# Side-chain swaps in a minibinder for a C4-dicarboxylate-binding protein

The target is the substrate-binding protein of a C4-dicarboxylate ABC transporter from Streptosporangiales, or possibly one domain of it.

Target sequence: MSGAVSEAVTRVVNGAVNRAVDGAVNRAVDRTVRGAVSGVSRRAALASALLLGVGACSSRGHRERLTIATGGTGGVYYALGEALAAVMRRRWDVDVVVTRSAASIENLHLVAAGRADLGFASIDAVALAVAGHAPFLGRRPITSLALLYDDYLQFTTGAGDPIRRPADISGTAVSVGAPESGTELIVLRLLRTAGIEPSRLVRLGVADSADAMRRGEIRGFFFSGGIPTPAIAALARSSPIRLLPLGAYVPALQREYDGVYVTRTVPANTYGLDADVSTIGVHNLLVANAAMPADLAYRITKLLFESRGELAATHAEARHLHERTAVFTEPVPLHPGAVRYYREVKYGVG

Starting binder: DTDFLKALFDRGLLTEEQFRELVRLFEAGEHRAFDDLLREAKQEFLERLRNGDGSATEDDLFAFYDAQREAAEFNPSFFDDNN

The two are predicted to dock like this:
Amino acid sequence: MSGAVSEAVTRVVNGAVNRAVDGAVNRAVDRTVRGAVSGVSRRAALASALLLGVGACSSRGHRERLTIATGGTGGVYYALGEALAAVMRRRWDVDVVVTRSAASIENLHLVAAGRADLGFASIDAVALAVAGHAPFLGRRPITSLALLYDDYLQFTTGAGDPIRRPADISGTAVSVGAPESGTELIVLRLLRTAGIEPSRLVRLGVADSADAMRRGEIRGFFFSGGIPTPAIAALARSSPIRLLPLGAYVPALQREYDGVYVTRTVPANTYGLDADVSTIGVHNLLVANAAMPADLAYRITKLLFESRGELAATHAEARHLHERTAVFTEPVPLHPGAVRYYREVKYGVG
Amino acid sequence: DTDFLKALFDRGLLTEEQFRELVRLFEAGEHRAFDDLLREAKQEFLERLRNGDGSATEDDLFAFYDAQREAAEFNPSFFDDNN
């Protein structure tokens, strides 16, 4: 594992990624301009661009189909996927299917196999797919279109519980999230990196975890998700809770796991908290197969940002969606079509 | 109804012991034990696929995901907390 290489390189690479994105964008634009200027087909190229601008209308058949792999119907992936699909159906005469799934890992299998055109996934899972690490059978041709928003790792316990620091979790019964979830992935990594050894790990979703804590079956539970999380908010309304500060582990996790984890803050007053809580953040990406045509990837990326207001009205996490930050998906490469869009925004319409 | 489990068994993705226990757990409403056993069978399949078992394919992986989705119709919280 090349953890030591990624630790130093990851911090400096944000600047280098900007330069690499600029280079890739310039080459893609040059290729497009040469194609548009290559002689007699200027009118055909413009007509084709306009027809492709309506998306599927210019292809064979009167109805193209796009599939978006999301998650459970109560999750953010599903809500954003439905909102994006609604915009696509309205603006592009296409049949858009929003698929429920087991979230990140299944979505990446679906996108890699061509069974979904788009998928939502957490960056740590995407990095596994790109590198070809378990549970993937080899390197997968996954590219990102955008960083959308962050999950916040939350360890919830009762405000009066003796667990006050992460090390106090050792020797206790806790939930580490649903099996095969993004929560489980980051939590098992955290527990290993931190040397924290619960006496019993249970694998429950957030609602079941909250219920188990109310019944005294577990001392606390992890969940990686947006803030506020409804099940945690409901717990806090019934009695005071504590979130443990996990942010101190970010440097070690960055060194060990290709820099996919970041520091984030749960603000004071969330769940009635007295102070800000530093924790581990995980980027959520919109991904596509590398084989997706560049013009389609460009149009999807553009539509995503044009519809940001509508997406944010559906779920507040979409308020974090901005072109300046959406490009930071290392180690996951940007799709060339997305690169084209971000260059257009950065340099303006000349 | 357990037709979706028989589909997995007929594809060779469950042992007879796993199939019988999954049916029993499903009919008894033992949702967490059912989910645990189904995921365990999927993990065993993934290991065979990684080890190059020539009879195993990625289409078989999607059969497991389809079965999990079918089971979720009877336990709606199955997917709701995943990212």

Every structure and binding effect described here is a computed prediction, not a measurement.

## Trial 1: Y65F and F79Y

What happens when the binder loses a hydroxyl in its fourth helix (Y65F) and gains one in its tail (F79Y)?

Result: Predicted affinity is higher, and this becomes the working design. F65 lies against target E106 and H109 just as the tyrosine did, so that hydroxyl looks dispensable. Y79 keeps the old contacts with target S101 and A102 and also reaches G72. Its longer reach may help, though the two swaps cannot be separated.

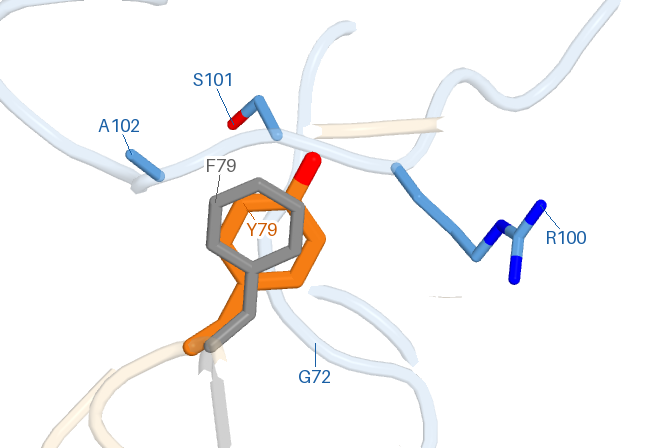
F79Y beside target G72, R100, S101 and A102, with the old side chain in gray, the new one in orange and target residues in blue. Each close-up shows one of several predicted models, with close polar atoms joined by dashes; the discussion ignores those that don't recur across predictions.

## Trial 2: R50V

How does the binder's third helix take R50V, a small hydrophobic residue in place of a long charged one?

Result: The swap is predicted to strengthen binding and is kept. The arginine only grazed target A134 and L137, whereas valine settles against A134 and P135. A compact, nonpolar side chain probably suits this nonpolar loop better.

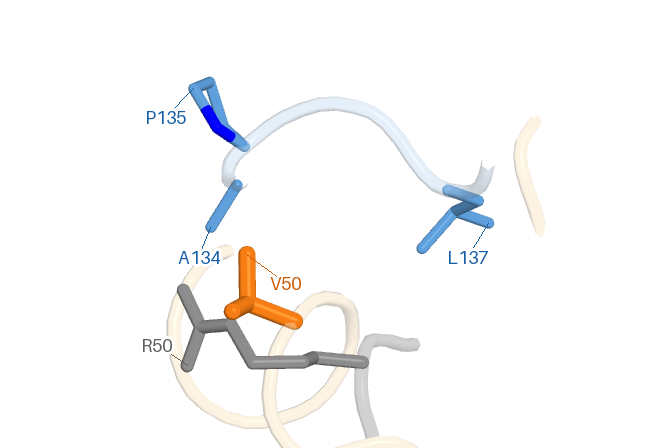
R50V with target A134, P135 and L137.

## Trial 3: R32K and D80S

What comes of pairing R32K in the third helix with D80S in the tail?

Result: Predicted affinity is about the same, and the working design stays as it is. Binder R32 formed a salt bridge with target D208, which lysine only brushes. Binder D80 had faint contact with target T73 and G74, and serine has no steady partner. The binder repositions, and the contacts do not explain why losing the bridge has no apparent cost.

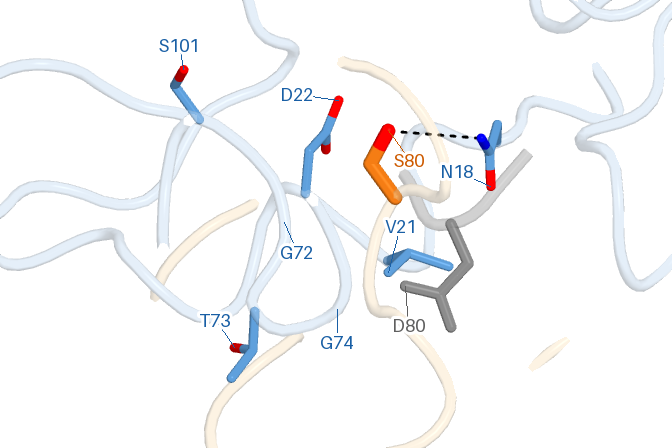
D80S with nearby target residues, including G72, T73, G74 and S101.

## Trial 4: D81L and N82W

How does the tail respond to two hydrophobic replacements, D81L and N82W?

Result: The calculation disfavors the pair, so it is dropped. Leucine removes a negative charge near target D208, but it also gives up the aspartate's contact with target G205 and finds no other. Binder N82 touched target A102 and hydrogen-bonded to the P179 backbone, while tryptophan only skims G75 and V76 as the binder shifts. The large ring may not fit, though either swap could be responsible.

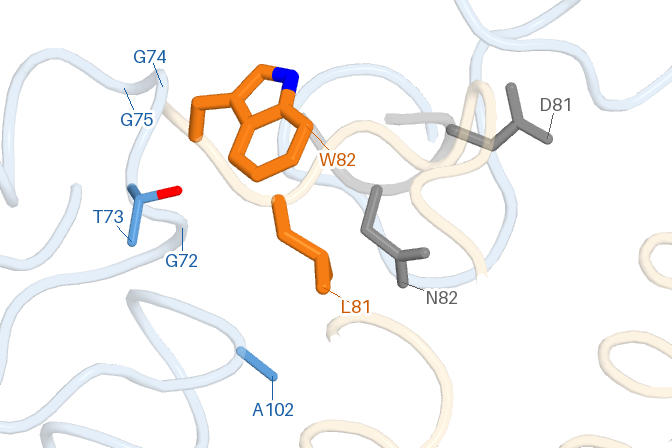
N82W and D81L near target G72, T73, G74, G75 and A102, with the old binder overlaid on the new pose.

## Trial 5: Y79N and D81N

What if Y79N and D81N put two more asparagines in the tail?

Result: This version scores below the working design and is set aside. Binder Y79 lay across target G72, R100, S101 and A102, but asparagine merely grazes G74. Binder N81 loses the contact with target G205. The shifted binder gains hydrogen bonds to target E180 and S104 but loses its salt bridge to D208. The missing ring is a plausible cause, although it is not tested alone here.

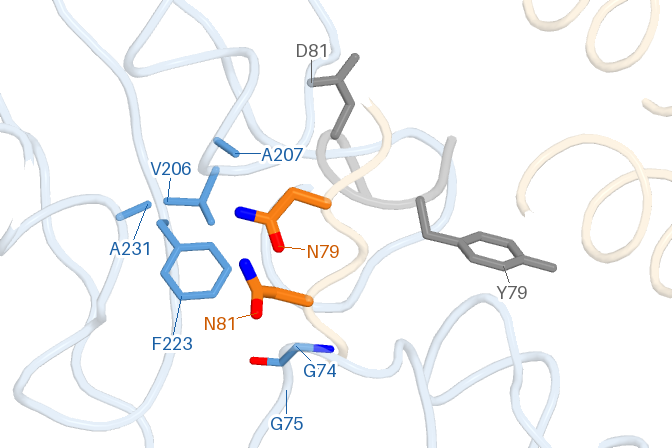
Y79N and D81N near target G74, G75, V206, A207 and F223, with the old binder overlaid on the new pose.

## Trial 6: F74V and N82G

What is the effect of two smaller residues, F74V in the fourth helix and N82G in the tail?

Result: The design is predicted to bind better, and both swaps carry forward. Neither residue at binder position 74 has steady target contact. Glycine gives up the asparagine's contacts with target A102 and P179 and only brushes A103 and F223. As the binder moves, however, its terminal N83 gains hydrogen bonds to target S104 and N284. Glycine's flexibility may help the tail end settle, though a contribution from F74V remains possible.

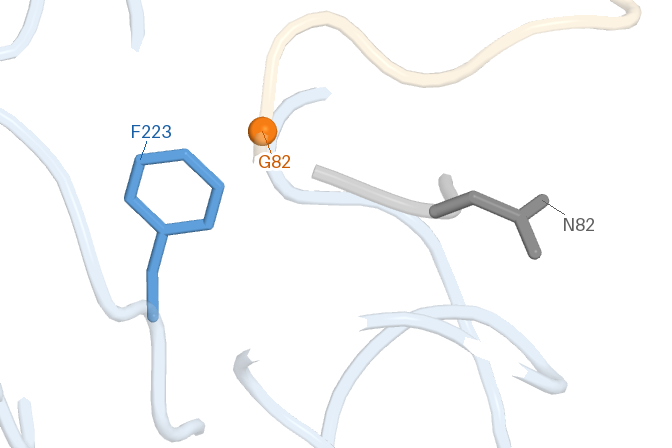
N82G near target F223, with the old binder overlaid on the new pose.

## Trial 7: K42N and N83Y

How does the binder fare with K42N in the third helix and N83Y at its tip?

Result: Predicted affinity is lower, and neither swap is kept. Binder K42 formed a salt bridge with target E180, which the shorter, neutral asparagine hardly reaches. Binder N83 rested on target Y77 and hydrogen-bonded to S104, Y149, D151 and N284. In a shifted pose, tyrosine trades that network for contact with target S181 and G182. Either loss could account for the decline.

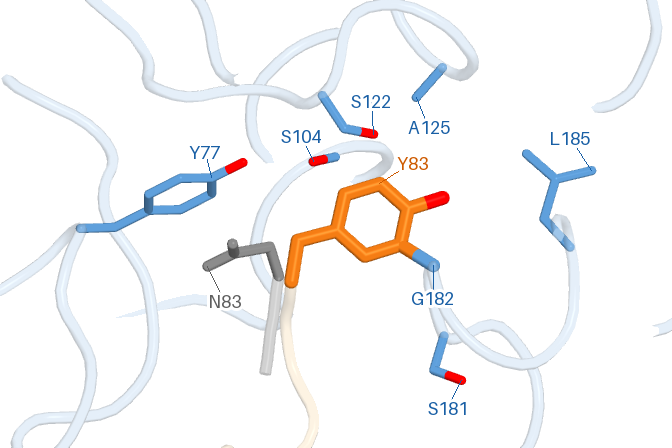
N83Y with surrounding target residues, including Y77, S104, S181 and G182.

## Trial 8: Q43A and L46M

What do Q43A and L46M do for the third helix?

Result: The calculation favors them, and they join the working design. Both original residues made only slight contact with target E180. Alanine has no steady contact, and methionine lightly touches target P135 and E180. The binder's position changes too, but these faint contacts do not explain the gain.

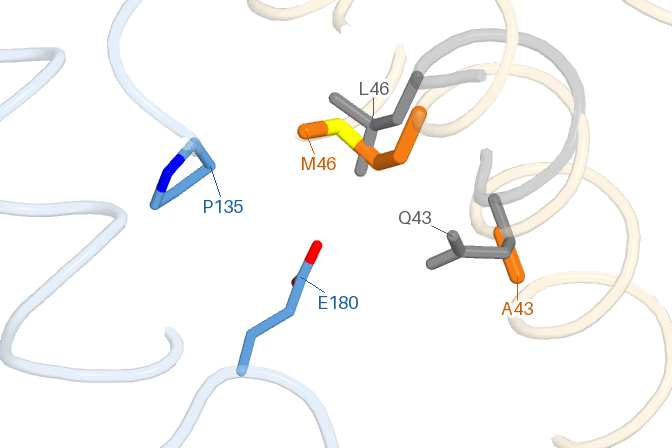
L46M and Q43A with target P135 and E180.

## Trial 9: F65L and D81L

What happens with a leucine in both the fourth helix (F65L) and the tail (D81L)?

Result: The pair is predicted to weaken binding sharply and is discarded. Binder L65 still meets target E106 but loses H109, perhaps because it lacks a broad ring to lay against the histidine. Binder position 81 moves from target G74 to A102 and A178. With the shift, binder R69 loses its hydrogen bond to the target R100 backbone, and binder Y79 leaves G72. D81L is also part of trial 4's decline, so F65L cannot take all the blame.

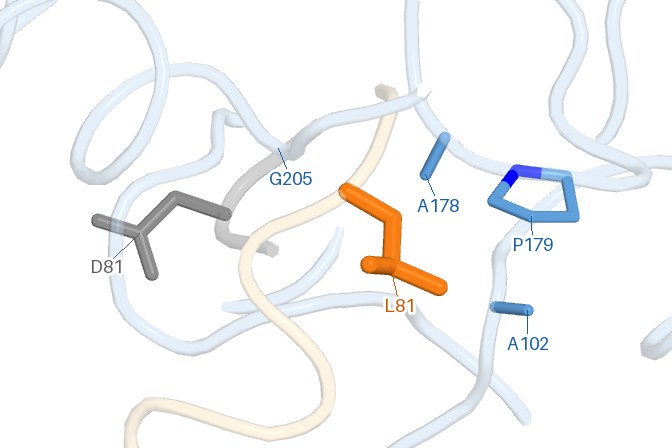
D81L near target A102, A178, P179 and G205, with the old binder overlaid on the new pose.

## Trial 10: A72Q and Y79T

How does A72Q in the fourth helix combine with Y79T in the tail?

Result: This design scores far below the working design and goes no further. Binder A72 just touched target R100, and glutamine has no steady contact. Threonine holds none of the tyrosine's contacts with target G72, R100, S101 and A102. The binder shifts, and its D80 loses a hydrogen bond to the target V206 backbone. As in trial 5, suspicion falls on the lost ring.

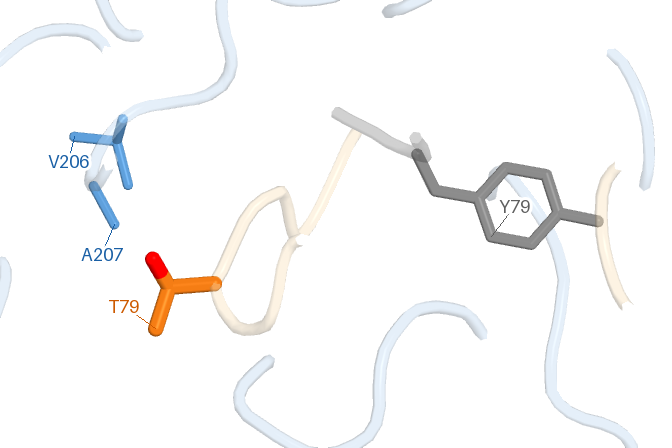
Y79T near target V206 and A207, with the old binder overlaid on the new pose.

## Trial 11: K42T and N83M

What follows from K42T in the third helix and N83M at the tip?

Result: The binder is predicted to bind worse, so the working design stands. Threonine loses the salt bridge to target E180. Methionine lies against target G74 and G75, leaving the polar site that binder N83 occupied. In the shifted pose, binder M46 and V50 gain nonpolar contacts, apparently too little to compensate. As in trial 7, positions 42 and 83 change together, so their shares are unknown.

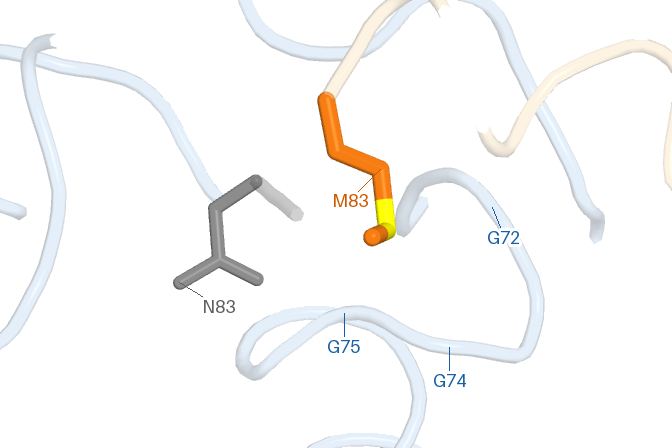
N83M near target G72, G74 and G75, with the old binder overlaid on the new pose.

## Trial 12: E58L

What does E58L, on its own, do to the fourth helix?

Result: Predicted affinity is much lower, and the glutamate stays. Binder E58 formed a salt bridge with target R140, whereas leucine finds no steady partner. Since this is the only swap, the charge pair is probably an important anchor.

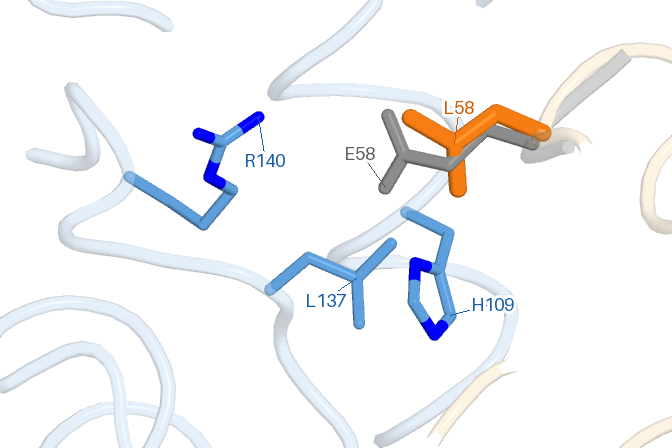
E58L with target H109, L137 and R140.

## Trial 13: Y79S

How does the tail handle Y79S alone, which retains a hydroxyl but removes the ring?

Result: The calculation strongly disfavors it, and Y79 remains. Serine loses the contacts with target G72, R100, S101 and A102. The binder shifts, and its R69 and D80 let go of target T99 and V206, respectively. Alongside the asparagine and threonine variants, this single swap suggests that a broad aromatic side chain holds the tail in place.

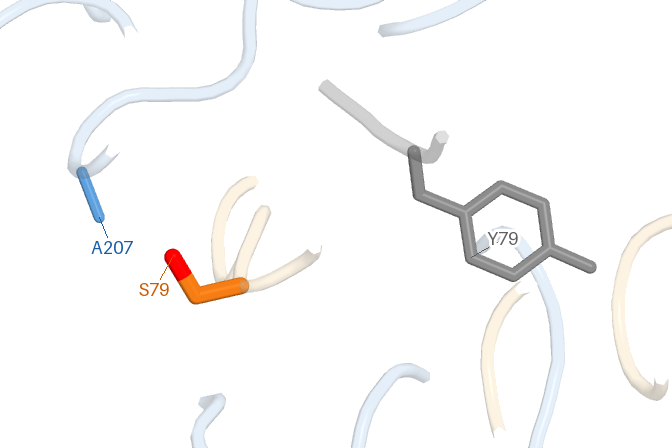
Y79S near target A207, with the old binder overlaid on the new pose.

## Trial 14: D36R, R39K, E47R and N51A

What happens when the third helix takes D36R, R39K, E47R and N51A together?

Result: The set is predicted to strengthen binding and is adopted. Binder D36 had no steady contact, but arginine lies against target L204 and forms a salt bridge with D208. Binder K39 touches target P179 more lightly than arginine did, and positions 47 and 51 have no steady contact before or after. As the binder shifts, its R32 gains a salt bridge to target D211, while D80 loses its contacts with A178 and V206. Positive charge facing an acidic patch is a likely explanation, but no swap is isolated.

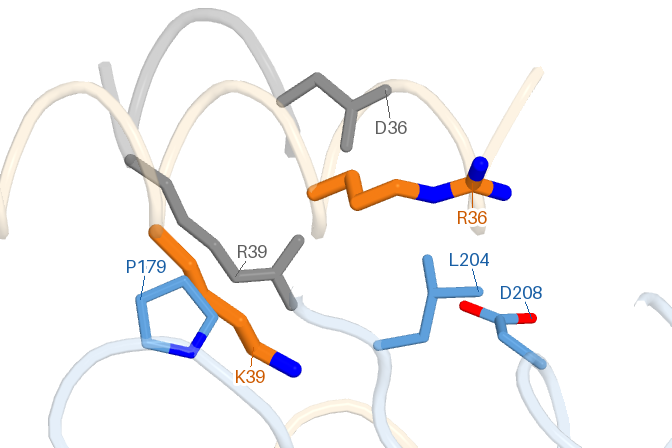
D36R and R39K with target P179, L204 and D208.

## The resulting design

Trial 14 gives the best design overall, with a confidently modelled interface and much higher predicted affinity than the start. It carries D36R, R39K, Q43A, L46M, E47R, R50V, N51A, Y65F, F74V, F79Y and N82G.

Final binder: DTDFLKALFDRGLLTEEQFRELVRLFEAGEHRAFDRLLKEAKAEFMRRLVAGDGSATEDDLFAFFDAQREAAEVNPSFYDDGN

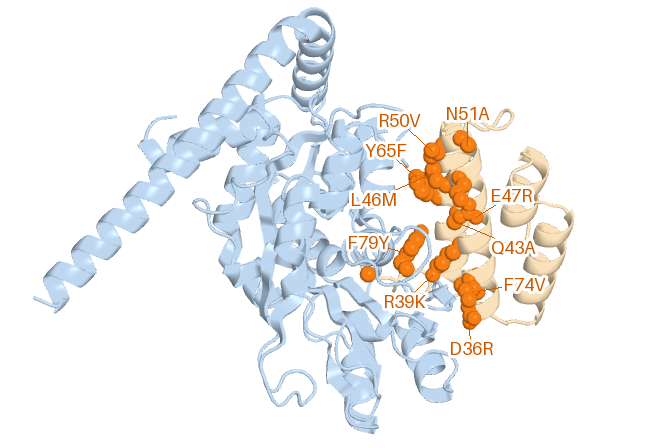
The whole final complex, with the target in pale blue, the binder in pale orange and side chains that differ from the start as orange spheres.

## What this target wants from a binder

Along the binder's third helix, the predictions favor positive side chains facing target acids: R32 and R36 at D208, R32 also at D211, and K42 at E180. Further along, they favor nonpolar residues, with M46, L49 and V50 covering the target's A134–L137 loop.

In the fourth helix, the clearest preference is for binder E58 opposite target R140. Binder L61, F62 and an aromatic residue at 65 gather around target H109. Binder R69 and E73 pair with target E106 and R100, respectively, although these two, like L49, L61 and F62, are never swapped.

In the tail, the predictions favor tyrosine at 79, lying on target G72 and R100–A102, and asparagine at 83, hydrogen-bonding to target S104, Y149 and D151. Glycine at 82 may help it get there.

The calculations argue most directly against leucine at binder position 58 and a small polar residue at 79. On evidence from paired swaps only, they also disfavor leucine at 65 or 81, tryptophan at 82, and removing the charge at 42 while putting a bulkier, less polar residue at 83.